Student: The surface this antibody Fv covers on the putative HTH-type transcriptional regulator YddM is made of helices and adjoining loops, with hydrophobic side chains lying beside acidic ones.

The target sequence is MNMYNPAHPGEVLREWLPEGMRIEQAAKELHISRTTLSKVLNAKSGLTATMALRLSAWLGTSPDLWLGMQLQWELRQAKKKRLPTIKPLKRQAASIA

The starting Fv is VH: QVQLQQSRAELARPGASVKMSCKASGYKPTRTLDQWVKQRPGQALEWIGYILPNFGYLKNNQKFKDKATLTADKSSSTAYMQLSSLTSDDSAVYYCAREYRPLEYWGQGTTLTVSS VL: DIVLTQSPAILSVTPGDSVSLSCRASQSIIDGAHWYQQRSHESPRLLITYNGQPESGIPSRFSGNGSGTDFTLNINSVETEDFGMYFCQQPPSSPWTFGGGTKLEIK

Tutor: The structures and binding effects we discuss may be plausible, but all are computed rather than measured. Binder residues are marked heavy or light, and numbering runs sequentially along each chain, not by an antibody scheme. Each trial is compared with the parent, the best design so far.

Student: Heavy Y57 rests against target L65, G68, M69 and Q72, and the light P92 backbone hydrogen-bonds to target S62. Does predicted binding rise after heavy Y57W + light P92W?

Tutor: No, it falls, and no reliable pose emerges. Either tryptophan may be too bulky, but their effects cannot be separated.

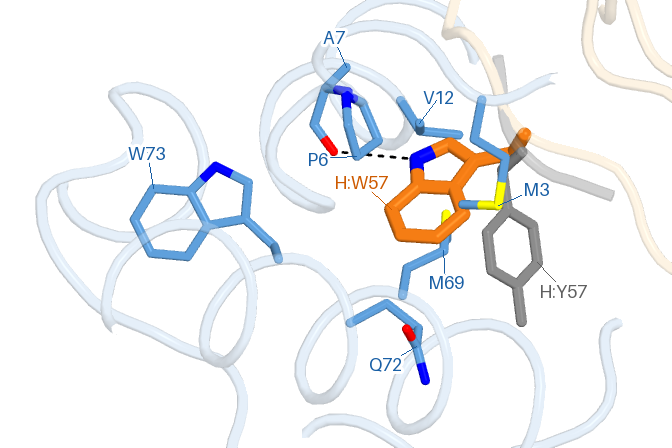
Heavy Y57W, with the old side chain in gray, the new in orange, and target residues including M69 and Q72 in blue. The close-ups each come from a single predicted structure, whose polar contacts are dashed; the discussion ignores those that don't recur across predictions.

Student: Heavy R31 lies against target W16 and hydrogen-bonds to the target L59 backbone. Would heavy R31I + heavy Y57F bind weaker than the parent, or stronger?

Tutor: Much weaker, the prediction says, with an uncertain pose. Isoleucine cannot make arginine's hydrogen bond and phenylalanine lacks tyrosine's hydroxyl, so either could matter.

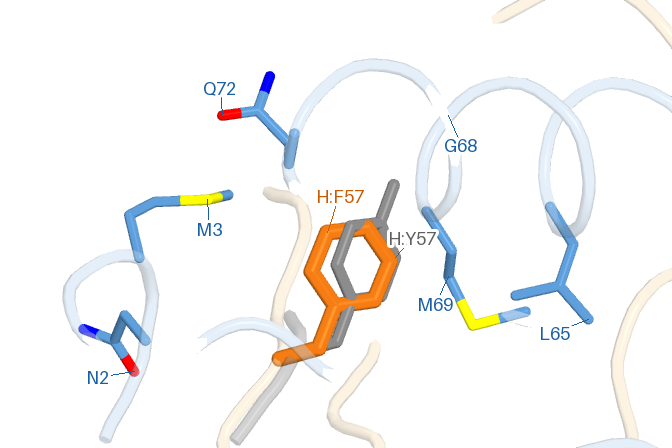
Heavy Y57F, laid onto the parent's pose, near target L65, M69 and Q72.

Student: Heavy T30 grazes target E15 and W16, and heavy T32 grazes that same tryptophan. Is heavy T30A + heavy T32L expected to keep, gain or lose binding?

Tutor: Likely to keep it, and the parent stays. The pose shifts, with heavy A30 meeting target E15 and heavy L32 making no lasting contact. Heavy Y57 trades target L65 and G68 for P6 and A7, while heavy R101 leaves target L59. Gains and losses may cancel.

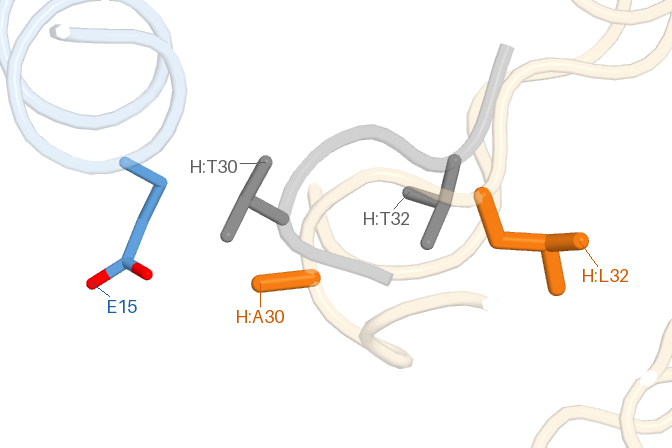
Heavy T30A + heavy T32L with target E15, the parent laid onto the new pose.

Student: Which direction does predicted affinity move with heavy R31L alone, beside target W16 and L59?

Tutor: Downward, with no dependable pose. Leucine could still lie against tryptophan, which suggests that arginine's reach, charge or hydrogen bond matters.

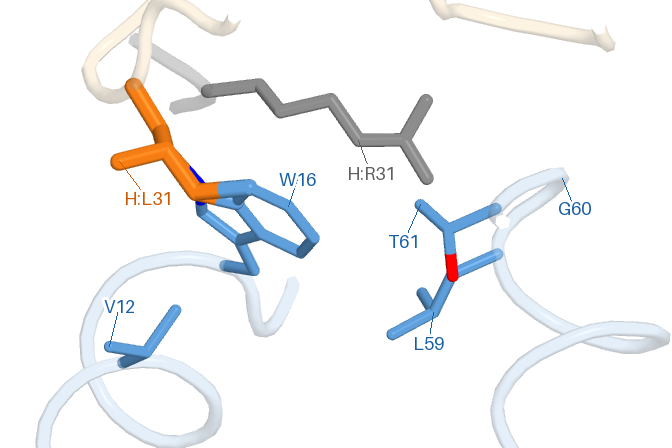
Heavy R31L near target W16 and L59.

Student: Heavy N54 has no stable target contact, unlike heavy R31. Does predicted binding rise after heavy R31F + heavy N54F?

Tutor: No, it falls sharply, and the placement is unclear. Losing arginine is a plausible cause, though the second phenylalanine may contribute.

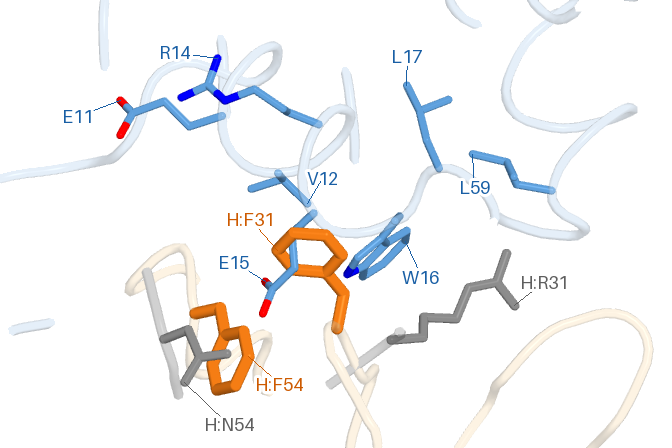
Heavy R31F + heavy N54F, laid onto the parent's pose, near target E11, E15 and W16.

Student: Heavy R31E reverses the charge beside target W16. Would it bind weaker than the parent, or stronger?

Tutor: Far weaker, by prediction, without a settled pose. Glutamate cannot donate a hydrogen bond to the backbone, and nearby target E15 may repel it.

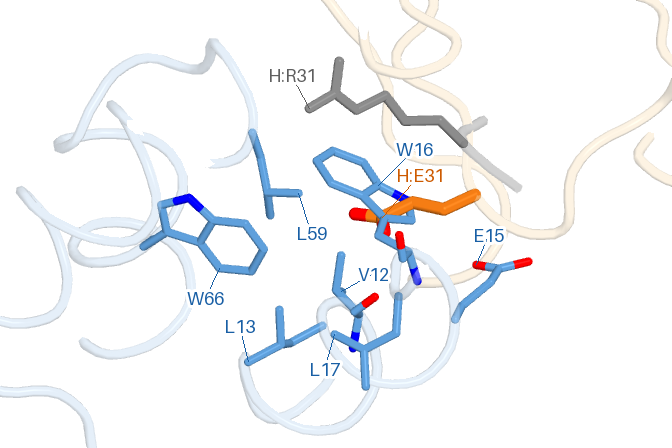
Heavy R31E, laid onto the parent's pose, near target E15, W16 and L59.

Student: Heavy L52 touches target V12, and the light S94 backbone hydrogen-bonds to target D64. Is heavy L52Y + light S94G expected to keep, gain or lose binding?

Tutor: Likely to lose a great deal, and the new contacts are uncertain. Tyrosine may crowd the target helix, glycine may loosen CDR-L3, or both.

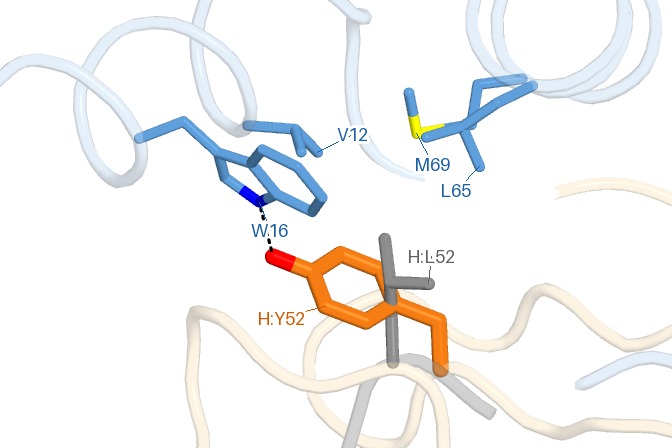
Heavy L52Y near target V12, W16, L65 and M69.

Student: Which direction does predicted affinity move with heavy R31Y + heavy Y57F, at the contacts with target W16 and M69 respectively?

Tutor: Downward, again without a trustworthy pose. The drop is smaller than with heavy R31I + heavy Y57F, so tyrosine seems better tolerated than isoleucine, perhaps because it is longer and can donate a hydrogen bond.

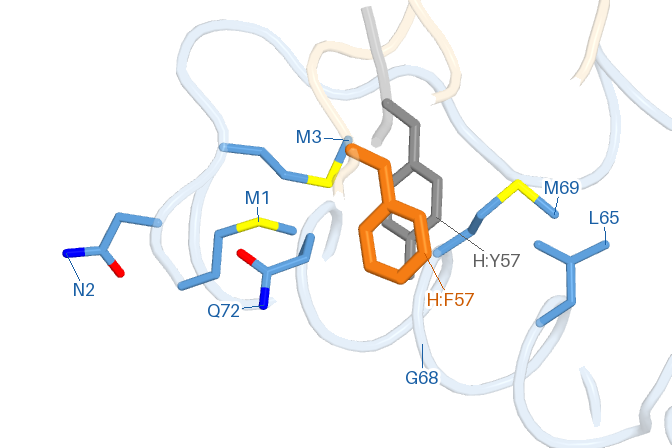
Heavy Y57F near target M3, L65, M69 and Q72.

Student: Heavy R31T shortens the side chain that reaches the target L59 backbone. Does predicted binding rise?

Tutor: No, it falls steeply, leaving the pose in doubt. Threonine is polar, but probably too short to span target W16 and L59.

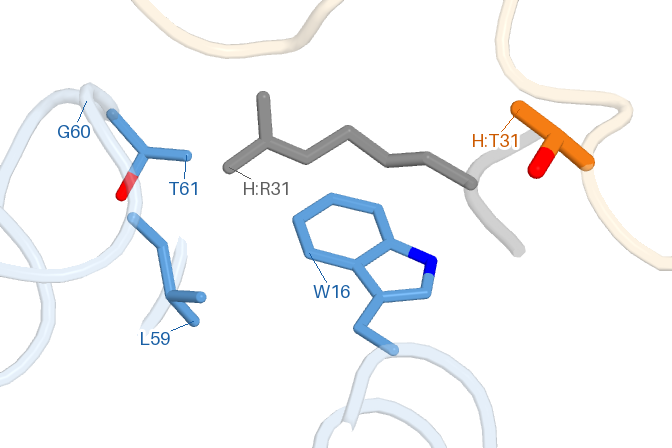
Heavy R31T, laid onto the parent's pose, near target W16 and L59.

Student: Heavy G56 only brushes target M3. Would heavy G56N bind weaker than the parent, or stronger?

Tutor: Stronger, the prediction says, so this becomes the parent. Heavy N56 hydrogen-bonds to the target N5 backbone, while heavy R101 loses contact with target L59. The amide probably helps by holding the target's N-terminal loop, where glycine offers no side chain.

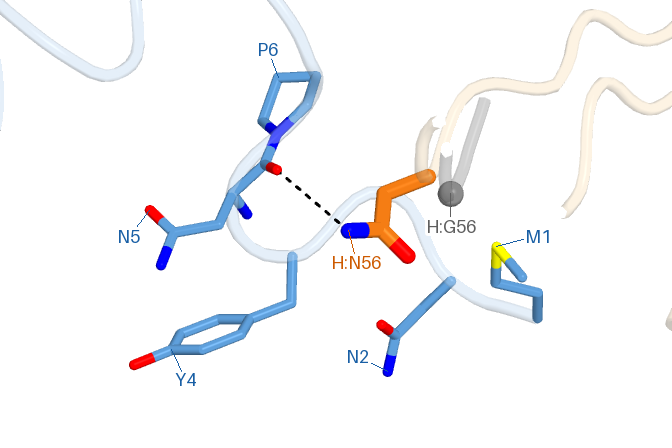
Heavy G56N near target N2, N5 and P6.

Student: In this parent, heavy K28 forms a salt bridge with target E19, and heavy L58 skims target M1, N2 and M3. Is heavy K28G + heavy L58K expected to keep, gain or lose binding?

Tutor: Likely to lose binding. Heavy G28 has no lasting contact, heavy K58 only grazes target M1, and heavy Y57 leaves target M3. The missing salt bridge and the reduced packing could each be responsible.

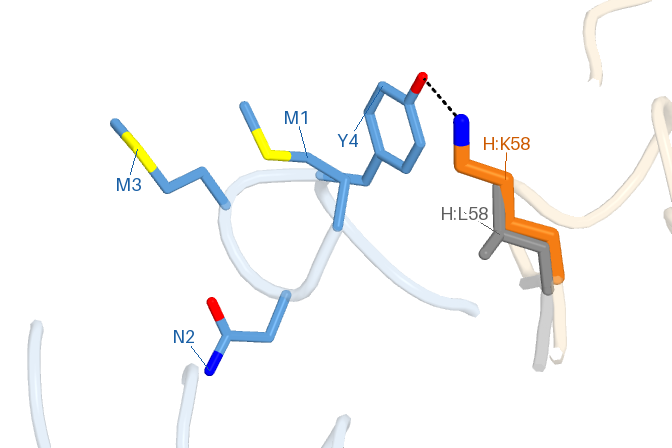
Heavy L58K near target M1, N2 and M3.

Student: Heavy F55 sits against target A7, E11, V12 and E15, sharing a backbone hydrogen bond with that alanine. Light S93 brushes target D64. Which direction does predicted affinity move with heavy F55M + light S93Y?

Tutor: Sharply downward, with no clear pose. Flexible methionine may cover this helix less well than a flat ring, although the added tyrosine could also interfere.

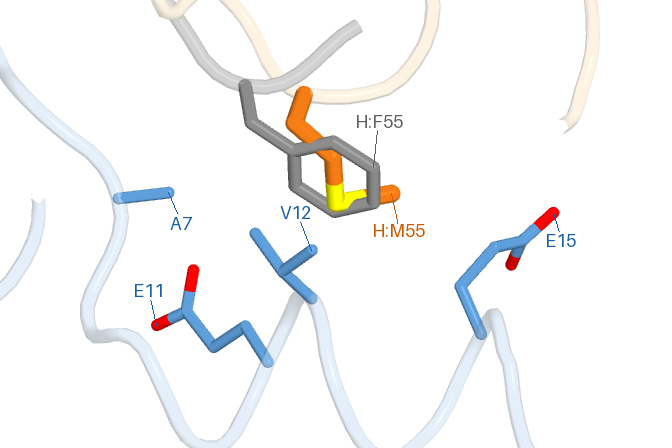
Heavy F55M near target A7, E11, V12 and E15.

Student: Heavy L52 now touches target V12 and W16. Does predicted binding rise after heavy L52F?

Tutor: No, it falls a long way, and the pose is unreliable. Like the earlier variant with tyrosine here, this suggests a hydrophobic space that fits leucine but not an aromatic ring.

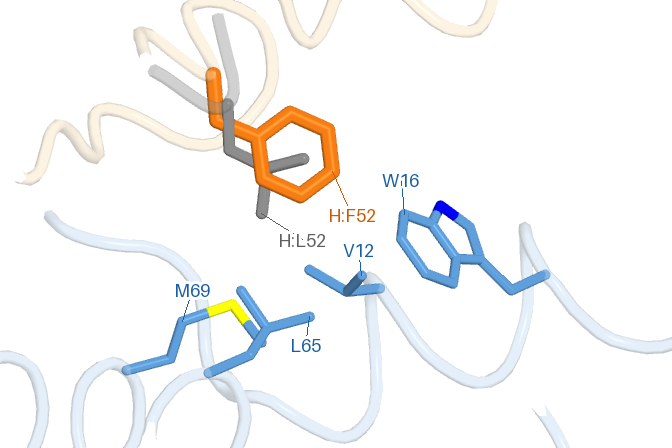
Heavy L52F near target V12, W16, L65 and M69.

Student: Heavy Y50 leans on target L65, and heavy F55 covers the patch around target V12. Would heavy Y50T + heavy F55L bind weaker than the parent, or stronger?

Tutor: Much weaker is the prediction, with uncertain contacts. Both replacements swap a ring for something smaller and probably sacrifice packing, but neither is tested alone.

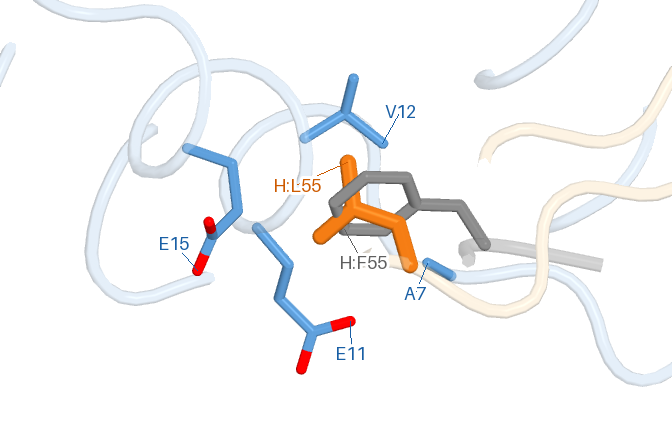
Heavy F55L near target A7, E11, V12 and E15.

Student: Heavy P53 just reaches target M1. Is heavy P53W expected to keep, gain or lose binding?

Tutor: Likely to lose heavily, with no convincing pose. That faint contact does not explain it. Proline may shape CDR-H2, or tryptophan may not fit.

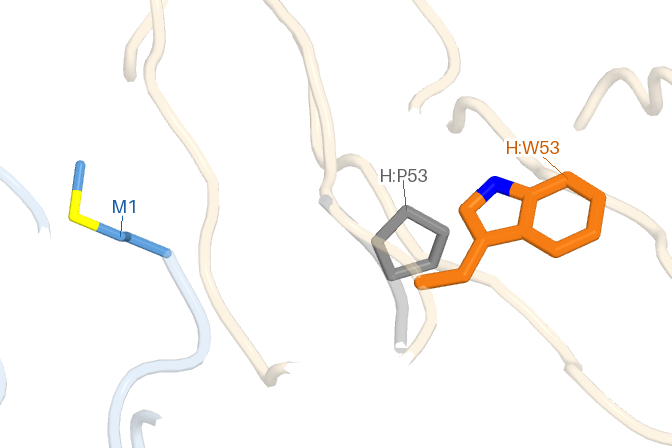
Heavy P53W near target M1.

Student: Heavy T30 makes only glancing contact with target E15 and W16. Which direction does predicted affinity move with heavy T30Y?

Tutor: Downward, even though heavy Y30 settles against target W16. The contacts do not account for the loss, and added packing evidently guarantees nothing.

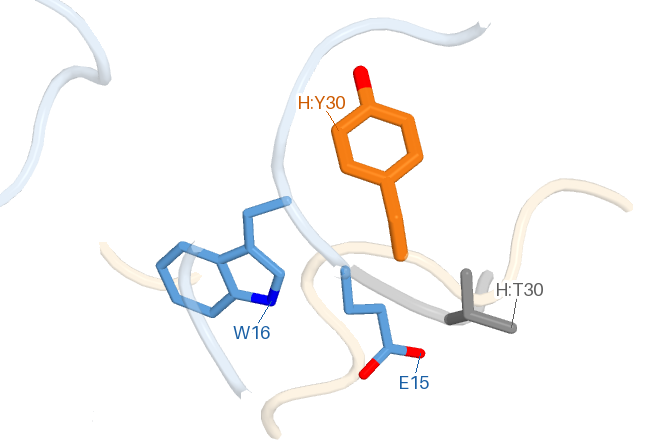
Heavy T30Y near target E15 and W16.

Student: Heavy P102 and heavy L103, in CDR-H3, make no consistent target contact. Does predicted binding rise after heavy P102T + heavy L103E?

Tutor: Yes, it rises, and both join heavy G56N in the parent. Heavy T102 meets target L59, while heavy E103 has no regular partner on the target. Heavy R31 gains packing and a salt bridge with target E15, and exchanges its packing on target W16 for a hydrogen bond from its own backbone. Heavy L52 leaves target W16, and heavy Y57 leaves target M3. Removing proline may let the loop settle differently, but the credit belongs to the pair.

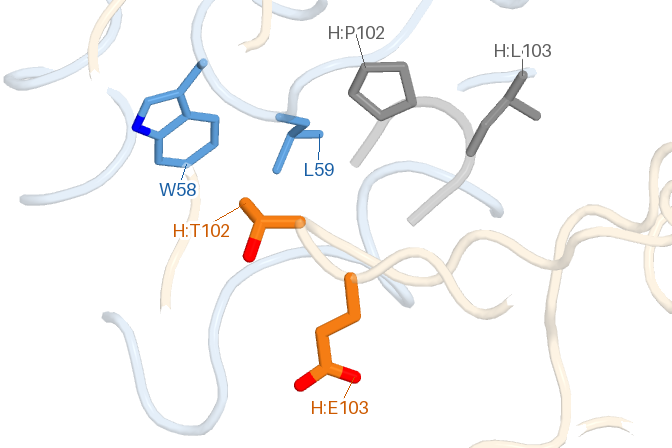
Heavy P102T + heavy L103E with target W58 and L59, the previous parent laid onto the new pose.

Student: Heavy E99 lightly touches target W16 and T61. Would heavy E99Q bind weaker than the parent, or stronger?

Tutor: Stronger, by prediction, and it is carried forward. Heavy Q99 lies against target W16 and hydrogen-bonds to the target L59 backbone, while heavy L52 gains target L65. Glutamine keeps glutamate's size but is neutral and can donate a hydrogen bond, which probably suits a backbone carbonyl amid hydrophobic residues.

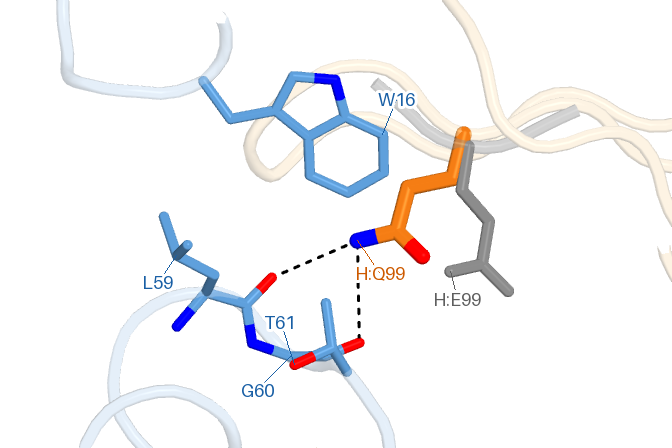
Heavy E99Q near target W16, L59 and T61.

Student: Which design is best overall?

Tutor: The one carrying heavy G56N + heavy E99Q + heavy P102T + heavy L103E. Its predicted binding is far better than the starting design's, and its interface is modelled with confidence.

Its sequence is VH: QVQLQQSRAELARPGASVKMSCKASGYKPTRTLDQWVKQRPGQALEWIGYILPNFNYLKNNQKFKDKATLTADKSSSTAYMQLSSLTSDDSAVYYCARQYRTEEYWGQGTTLTVSS VL: DIVLTQSPAILSVTPGDSVSLSCRASQSIIDGAHWYQQRSHESPRLLITYNGQPESGIPSRFSGNGSGTDFTLNINSVETEDFGMYFCQQPPSSPWTFGGGTKLEIK

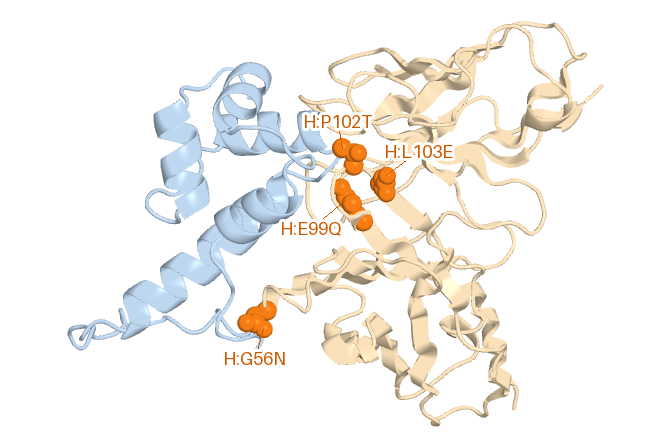
The whole final complex, with the target pale blue, the binder pale orange, and side chains that differ from the start as orange spheres.

Student: What does this target want from a binder?

Tutor: The predictions favor closely fitted hydrophobic packing over target V12, L65 and M69. That means leucine at heavy 52 and, on the evidence of paired replacements only, the rings of heavy Y50, F55 and Y57.

Around that patch they favor polar side chains: arginine at heavy 31 for target E15, asparagine at heavy 56 for the target N5 backbone, and glutamine at heavy 99 for the target L59 backbone, along with the heavy T102 and E103 pair. In the final model, heavy Y100 and R101 also engage the target from E15 to E19, while light Y50 holds target T61 and light W96 holds target S62 and D64, though no trial tests these.

The predictions argue against replacing heavy R31, especially with acidic or beta-branched residues, and against aromatic rings at heavy 30, 52 or 53. The predicted gains come from modest polar replacements at positions that start with little or no target contact.